# Nanobody mutants against a DUF4406 domain-containing protein

The target was the DUF4406 domain-containing protein from Clostridiales bacterium, possibly one domain of it.

Target sequence: MNADNLIVKLKQIQLGILPAESITEDVDPLIELLELLTIERISVPPAGENSVFIAGDISGHMDVLLRRNLDAENLLKRHGHKVLNPLTIIPEKTGWQPAMRICLQALIKNCSSIALYPDWNKSRDAQVQFLLASQLGYNVIRL

Starting nanobody, with both chains numbered sequentially as shown: EVQLVESGGGLVQAGGSLRLSCVASGITSLSYAMAWYRQPPGNERDWVATIVPKATAYADSVKGRFTVSRDNAKNTLYLQMNSLEPEDTATYYCWDYFRQIWGQGTLVTVSS

Modelled complex:
């Protein structure tokens, strides 16, 4: 299942066009995480958990993705930010759904800001990450 | 308590080679993502190299001369440094991205 197909399916489920079980492997971990976000204990990240999450693709050409995210991470650190770079927390041999779940959990647990590349809206992964952060009122940093 | 301990630093002539090691102590393994940074005398800490499960990345100043690698069985991160230049003189630190901890540092001095 590729990331482009997941966003379309999630929108179709939200609109009632598709049943939730039509993409259960892709959707159930994300729905569980989204439901967790609606409980009041996660509406404001804890003080001291103020890392900046770098939004972007979590799979693909990893050499290119890693270099781009490390450049952004080092820039943000020079400006005094703590940074959560998603490409540094994904275990080996992790499929997209488990990897995205890990990244979204870290976004919720460890971050209060999200950093966006100029082309973030062309990335399905970044759109999922930003949707969550936007609904939770995260600070937005444009790279 | 998890600690990172670097070793392998020392004095080396320009053009020489060194291999640095970073060992994680305690009961846990190295994190999936690890890095080397360096702090030249009187300067800020600069990024050198990063290793993640599917990729490595290097600062432009060391690319082609330095190689980061790991041995998970020995719980050890390595930095192979070849063709050393005086500008490589620094205290070298390993960094654990997940745990957000630094090692103690190991001094590398490159003489001309």
């Amino acid at each position: 299942m590729n990331a482009d197909n997941l966003i379309v399916k999630l929108k179709q489920i939200q609109l009632g066009i598709l049943p939730a079980e039509s993409i259960t492997e892709d959707v159930d971990p994300l729905i569980e995480l989204l439901e967790l976000l609606t409980i009041e204990r996660i509406s404001v990240p804890p003080a001291g958990e103020n890392s900046v999450f770098i939004a972007g693709d979590i799979s693909g050409h990893m050499d290119v993705l890693l270099r781009r995210n490390l450049d952004a991470e080092n820039l943000l650190k020079r400006h005094g930010h703590k940074v959560l770079n998603p490409l540094t927390i994904i275990p080996e041999k992790t499929g997209w759904q488990p990897a995205m779940r890990i990244c979204l959990q870290a976004l919720i647990k460890n971050c209060s800001s999200i950093a966006l590349y100029p082309d973030w809206n062309k990335s399905r992964d970044a759109q999922v990450q930003f949707l969550l952060a936007s609904q939770l009122g995260y600070n937005v940093i444009r790279l | 308590e998890v600690q990172l301990v670097e070793s392998g630093g020392g004095l080396v002539q320009a053009g020489g080679s060194l291999r640095l090691s970073c060992v994680a102590s305690g009961i846990t393994s190295l994190s999936y993502a690890m890095a080397w940074y360096r702090q030249p005398p009187g300067n800020e800490r600069d990024w050198v190299a990063t290793i993640v499960p599917k990729a490595t990345a290097y600062a432009d100043s060391v690319k082609g001369r330095f190689t980061v690698s790991r041995d998970n069985a020995k719980n050890t991160l390595y930095l192979q440094m070849n063709s050393l230049e005086p500008e490589d003189t620094a205290t070298y630190y390993c960094w654990d991205y997940f745990r957000q901890i630094w090692g103690q540092g190991t001094l590398v001095t490159v003489s001309s």

Every structure, and every effect on binding described here, was computed by a structure prediction model; none was measured in a laboratory.

## CDR3 around position 97

The first mutant carried two neighbouring mutations in CDR3, Tyr97 to Phe and Phe98 to Tyr. It was expected to be a weaker binder than the starting design, which therefore stayed as the reference. Together the mutations moved a hydroxyl group from one aromatic ring to the next and left the overall bulk much the same. Neither binder had a placement on the target that the model trusted, so there were no reliable contacts to explain the drop.

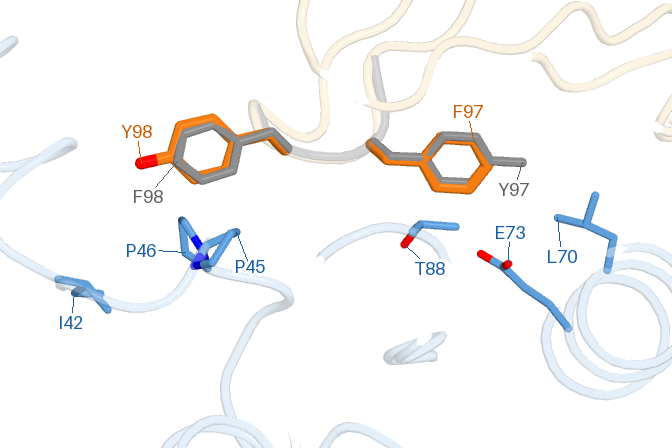
Tyr97 to Phe and Phe98 to Tyr, with the old side chains in gray, the new ones in orange and the target's Leu70, Glu73, Thr88 and nearby residues in blue. Only one of the repeated predictions is pictured each time, with dashes for its possible hydrogen bonds; only those that persist from model to model count as bonds in the text.

The next mutant combined Ala55 to Asp and Tyr58 to Arg, both in CDR2, with Tyr97 to Phe in CDR3. The model scored it below the reference, and the starting design was kept. The mutations brought a negative charge, a positive charge and the loss of a hydroxyl, but again neither version was placed with confidence. The contacts could not say which of the three did the harm.

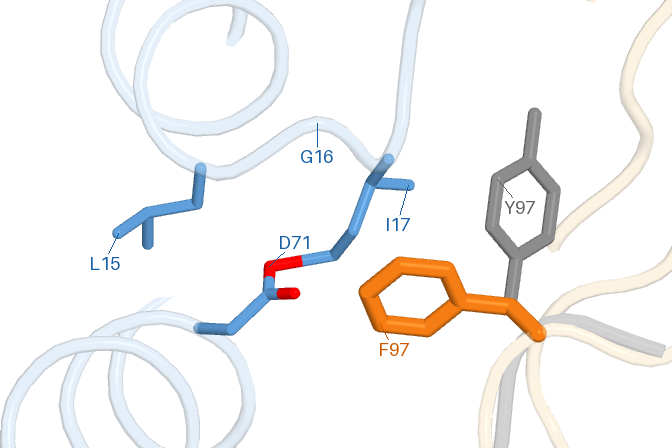
Tyr97 to Phe, shown near the target's Leu15, Gly16, Ile17 and Asp71.

Another mutant paired Ala33 to Gly in CDR1 with Tyr97 to Lys in CDR3. It was predicted to be a far stronger binder than the starting design, and it became the reference. The model now had a placement it could support. In it, the binder's Lys97 formed a salt bridge with the target's Glu73 and lay against the target's Thr88, although the target's Lys77, also positive, was close by. The binder's Gly33 made only slight contact with Thr88. The opposite charges of Lys97 and Glu73 probably helped, but the two mutations arrived together and their shares could not be separated.

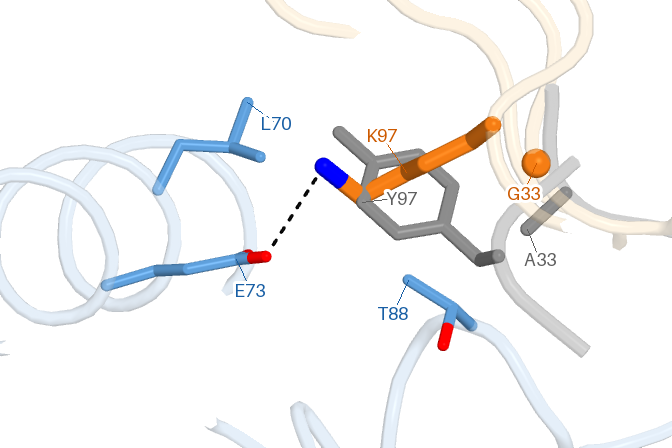
Tyr97 to Lys and Ala33 to Gly, shown with the target's Leu70, Glu73 and Thr88.

## CDR1 and the neighbouring CDR2

Tyr32 to Met was a single mutation in CDR1. The mutant scored level with the reference, which was left unchanged. Tyr32 had rested on the target's Ile89, Ile90 and Pro91; Met32 still covered Ile89 and Pro91 but no longer reached Ile90. Both side chains are large and can lie on nonpolar surface, which may be why the swap was expected to matter so little.

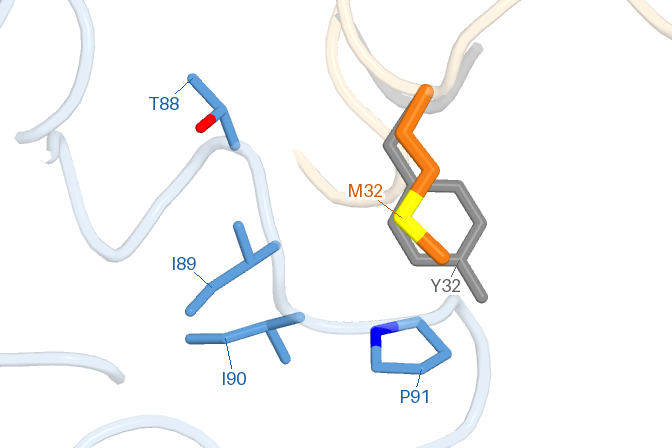
Tyr32 to Met, shown with the target's Thr88, Ile89, Ile90 and Pro91.

Two adjacent CDR2 residues changed in the following mutant, Val52 to Ile and Pro53 to Tyr. It was expected to be a far weaker binder, so the reference stood. In the reference, the binder's Val52 was packed among the target's Leu66, Leu87 and Thr88, while Pro53 covered Ile90, Pro91 and Glu92. With Ile52 and Tyr53, the model lost its trusted placement. Both new side chains are larger than the old ones, so crowding is a plausible cause, though the pair does not show which position was responsible.

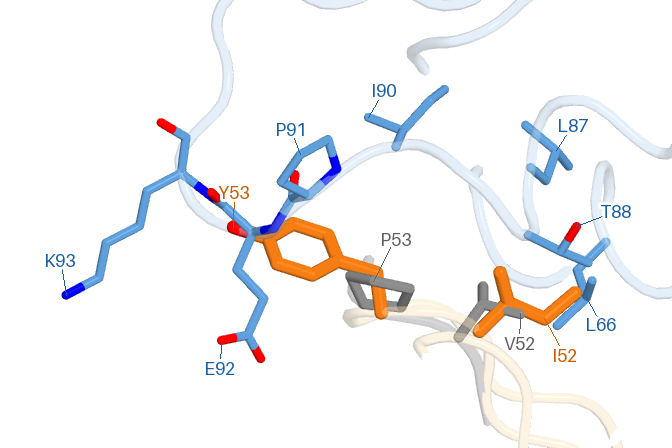
Val52 to Ile and Pro53 to Tyr, shown with the target's Leu66, Leu87, Thr88, Ile90, Pro91 and neighbouring residues.

Thr50 to Glu, also in CDR2, was tested alone. This mutant scored far below the reference and was not carried forward. Thr50 had sat against the target's Leu70, and with Glu50 the model no longer gave a dependable placement. A likely reason is that the new side chain put a negative charge against a nonpolar one, where the small, uncharged Thr had been tolerated.

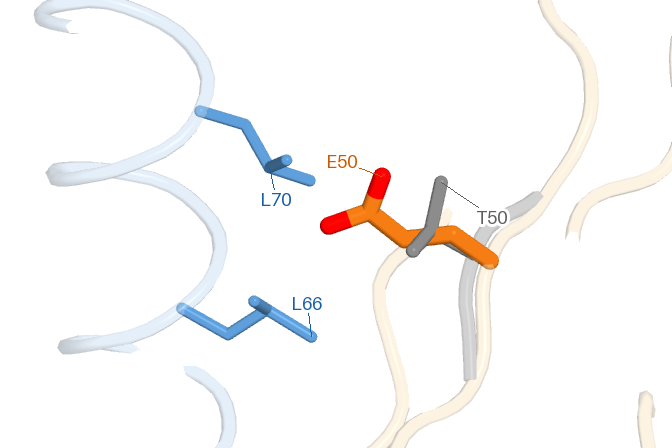
Thr50 to Glu, shown with the target's Leu66 and Leu70.

## CDR3 from position 97 to 100

In CDR3, Phe98 to Asn was made on its own. The mutant was expected to be a stronger binder, and it replaced the reference. Phe98 had held no lasting contact with the target, and Asn98 made only a light one with Thr88 and Ile89. Asn is smaller and more polar than Phe, which may suit a position that buries so little, but such faint contacts hardly account for the gain.

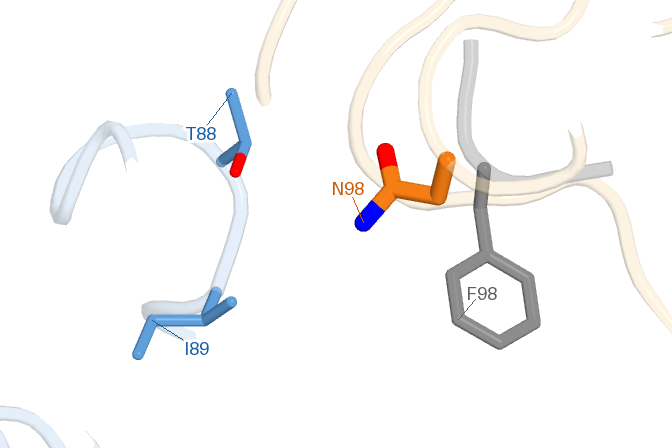
Phe98 to Asn, shown with the target's Thr88 and Ile89.

A triple mutant joined Val52 to His and Pro53 to Glu in CDR2 with Lys97 to Arg in CDR3. Its predicted binding was far weaker, and the reference was kept. Val52 had packed on the target's Leu66, Leu87 and Thr88, Pro53 on Pro91 and Glu92, and Lys97 had paired with Glu73; none of these contacts could be relied on in the mutant. Arg97 kept the positive charge, so the more suspect changes are the polar His52 and the negative Glu53, which replaced nonpolar residues. The combination leaves that unproven.

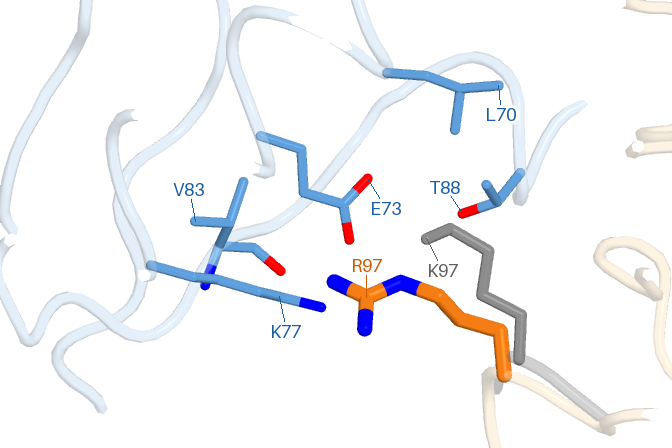
Lys97 to Arg, shown with the target's Leu70, Glu73, Lys77, Val83 and Thr88.

Lys97 to Ile then removed the charge at that CDR3 position. The mutant and the reference were predicted to bind about equally well, and the reference was retained. Ile97 still packed on the target's Thr88 but gave up the salt bridge with Glu73. It also removed a positive charge from beside the target's Lys77, and that relief may have offset the lost attraction. Elsewhere, the binder's Ala55 gained contact with the target's Asp63, while Tyr32 lost its contact with Thr88.

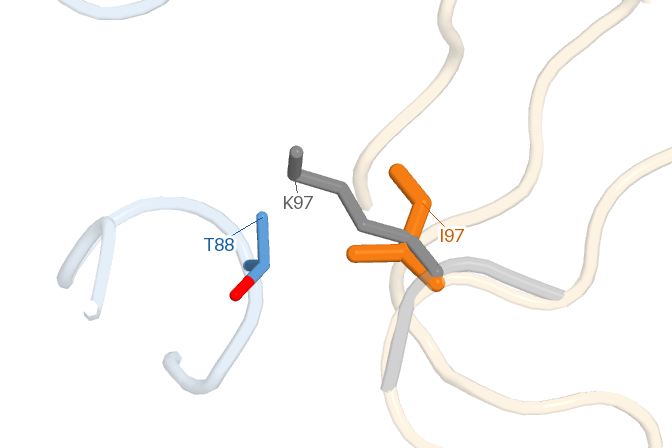
Lys97 to Ile, shown with the target's Thr88.

Further along CDR3, Gln100 was mutated to Glu. This mutant scored above the reference and took its place. Gln100 had only grazed the target's Lys77, and Glu100 kept no lasting contact with the target at all. The contacts therefore do not explain the expected improvement.

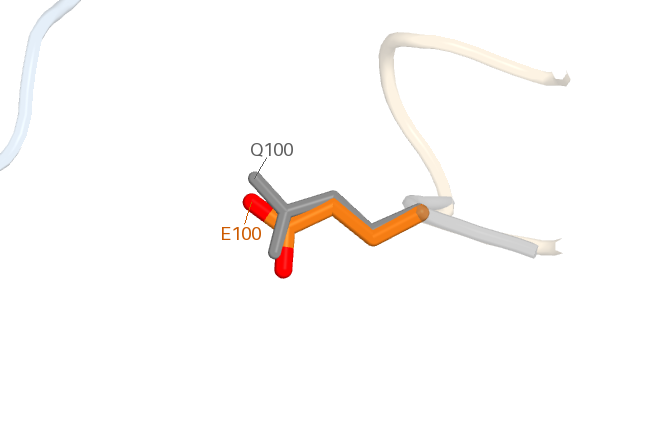
Gln100 to Glu, with no target residue close enough to be drawn.

## CDR2 and its edges

Pro53 to Ala was a single CDR2 mutation. The mutant was predicted to be a far weaker binder, and the reference stayed in place. Pro53 had covered the target's Ile90, Pro91 and Glu92, whereas the Ala53 version had no placement the model could stand behind. Ala is also nonpolar but smaller, so lost contact surface is the likeliest explanation.

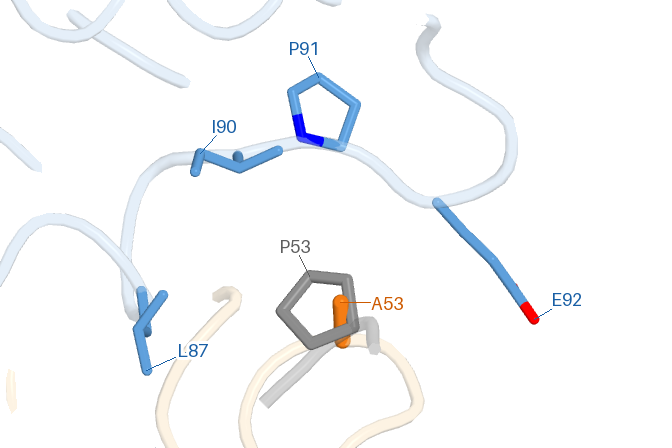
Pro53 to Ala, shown with the target's Leu87, Ile90, Pro91 and Glu92.

The next mutant had three mutations: Gly33 to Ala in CDR1, which restored the starting residue, Lys54 to Arg in CDR2 and Asn98 to Leu in CDR3. It was expected to bind more strongly than the reference and became the new one. Ala33 packed on the target's Thr88, which Gly33 had scarcely met. Lys54 had hydrogen-bonded through its side chain to the backbone of the target's Thr94 and packed on Met62, Ile90 and Glu92; Arg54 bonded instead to the backbone of Ile58 and packed on Met62, Ile90 and Pro91. Leu98 gave up Asn98's hydrogen bond to the backbone of Thr88 and kept only a light touch there. Tyr32 also lost contact with Thr88. The extra nonpolar contact from Ala33 may have helped, but the gain belongs to the set.

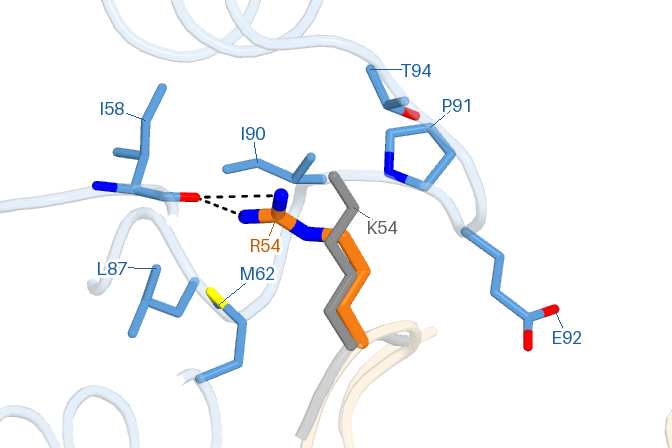
Lys54 to Arg, shown with the target's Ile58, Met62, Ile90, Pro91, Thr94 and nearby residues.

Val52 to Asn and Ala55 to Gly were combined in another CDR2 mutant. The model placed it far below the reference, which was kept. Val52 had packed on the target's Leu66, Leu87 and Thr88, and Ala55 on Met62 and Leu66. Neither contact survived in a trustworthy form. Asn is polar and Gly has no side chain to cover a nonpolar surface, so both changes could have contributed.

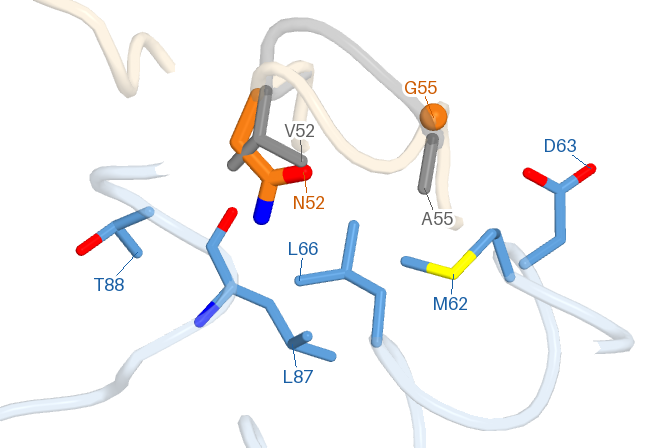
Val52 to Asn and Ala55 to Gly, shown with the target's Met62, Asp63, Leu66, Leu87 and Thr88.

## CDR1 beside the middle of CDR2

Tyr32 to Asn in CDR1 was joined to Pro53 to Trp in CDR2. This mutant was expected to be a far weaker binder, and the reference held. Trp53 actually kept Pro53's contacts with the target's Ile90, Pro91 and Glu92, and its side chain added a hydrogen bond to the backbone of Ile90. Asn32, however, lost Tyr32's hold on Ile89 and Pro91. Trp47 also came away from Leu70, and Arg54 lost its bond to Ile58 and its contact with Met62. The small, polar Asn and the bulky Trp may both have cost something; the pair cannot tell them apart.

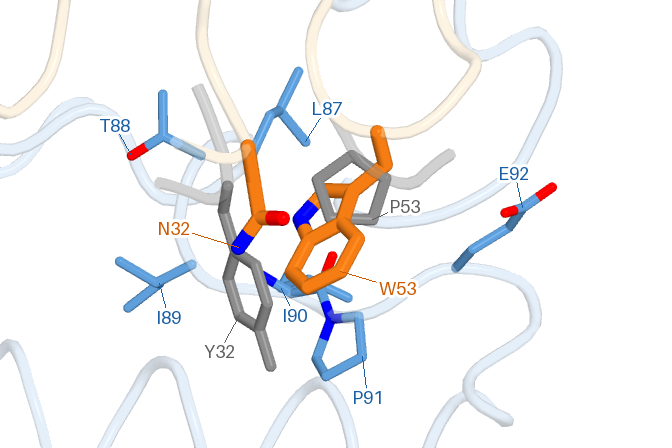
Pro53 to Trp and Tyr32 to Asn, shown with the target's Thr88, Ile89, Ile90, Pro91, Glu92 and Leu87.

Ala33 to Val in CDR1 was paired with Arg54 to Tyr in CDR2. The mutant scored far below the reference and was dropped. Ala33 had packed on the target's Thr88, while Arg54 had bonded to the backbone of Ile58 and covered Met62, Ile90 and Pro91. No reliable placement remained. Tyr54 lacks the positive charge that Lys and Arg share, and Val33 is bulkier than Ala, so either change may have hurt.

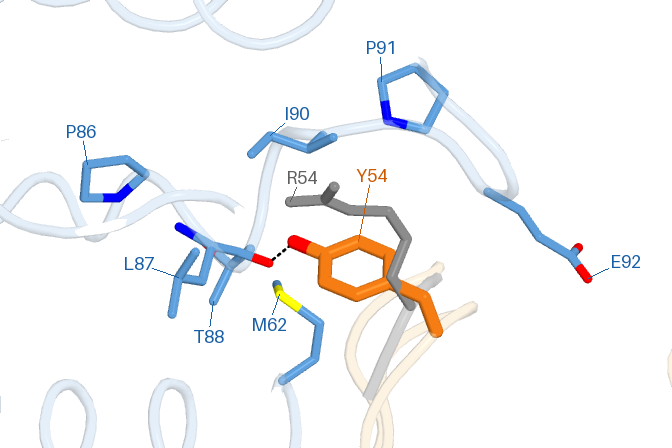
Arg54 to Tyr, shown with the target's Met62, Leu87, Ile90, Pro91, Glu92 and nearby residues.

Arg54 to Gly was made alone. Its predicted binding was far weaker, and Arg54 remained in the reference. The mutation removed the whole side chain, and with it the hydrogen bond to the backbone of the target's Ile58 and the packing on Met62, Ile90 and Pro91. That loss is a sufficient likely reason for the model's failure to settle on a placement.

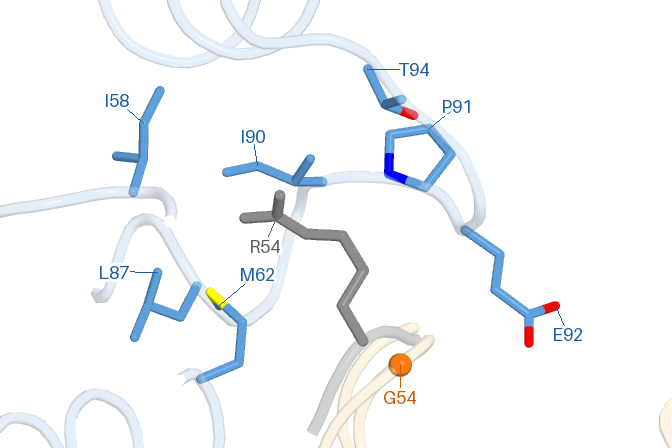
Arg54 to Gly, shown with the target's Ile58, Met62, Ile90, Pro91, Thr94 and nearby residues.

Val52 to Phe, a single CDR2 mutation, was also expected to give a far weaker binder, and the reference was not replaced. Val52 had packed on the target's Leu66, Leu87 and Thr88; with Phe52 the placement was no longer dependable. Phe is nonpolar too, so its greater size is the probable problem.

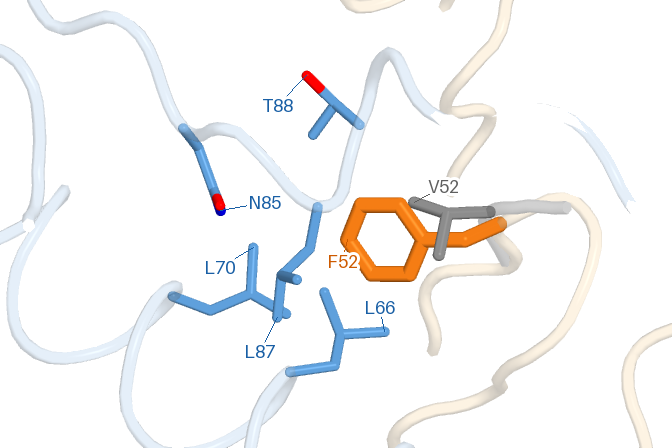
Val52 to Phe, shown with the target's Leu66, Leu70, Asn85, Leu87 and Thr88.

## The overall best design

The best design was the mutant that introduced Ala33, Arg54 and Leu98. Relative to the start, it carried Lys54 to Arg, Tyr97 to Lys, Phe98 to Leu and Gln100 to Glu. It was predicted to be a far stronger binder than the starting design, with a confidently modelled interface.

Best design: EVQLVESGGGLVQAGGSLRLSCVASGITSLSYAMAWYRQPPGNERDWVATIVPRATAYADSVKGRFTVSRDNAKNTLYLQMNSLEPEDTATYYCWDKLREIWGQGTLVTVSS

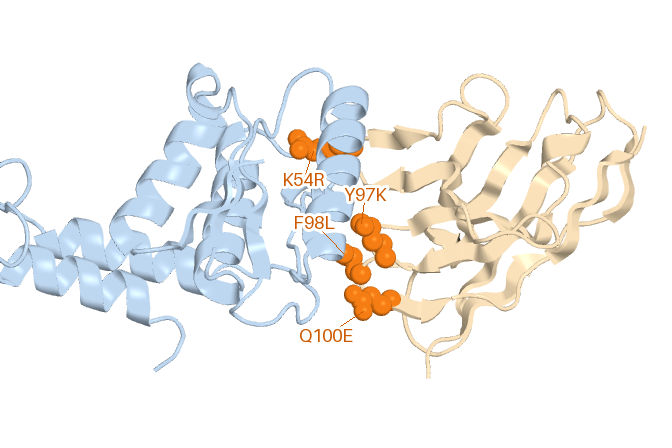
The whole complex, with the target in pale blue, the binder in pale orange and the side chains that differ from the start as orange spheres.

## What this target wants from a binder

The predictions favor a binder whose CDR2 lies closely against the target's nonpolar surface. Position 52 needs a compact, nonpolar side chain for Leu66, Leu87 and Thr88: Val served, Phe alone was far worse, and Ile, His and Asn failed in combinations. Position 53 favors Pro against Ile90, Pro91 and Glu92. Ala alone was far worse, while Tyr, Glu and Trp appeared only in failed combinations.

Position 54 favors a long, positively charged side chain that can both pack and hydrogen-bond to the target's backbone. Lys and Arg both worked there, Gly alone did not, and Tyr failed alongside another mutation. Position 50 should stay small and uncharged beside Leu70, since Glu was costly. Ala55 fits against Met62 and Leu66, but the evidence against Asp and Gly there comes only from combinations.

In CDR1, position 32 favors a large side chain that can cover Ile89 and Pro91, and Tyr and Met were nearly equal; Asn is doubtful. Ala33 suits the contact with Thr88, with Val uncertain. In CDR3, Lys97 can pair with Glu73, but Ile did about as well, so the salt bridge looks useful rather than essential. Positions 98 and 100 make little contact, and the benefits of their mutations remain largely unexplained.

Other parts of the modelled interface were never tested once the placement was trusted. Trp47 packs on Arg67 and Leu70, Ala57 on Leu66 and Arg67, and Asp60 forms a salt bridge with Arg67. The backbones of Thr56 and Tyr58 hydrogen-bond to Asp63 and Arg67. Keeping these is the cautious choice. The things to avoid are a negative charge at position 50, extra bulk at position 52, and trimming positions 53 or 54.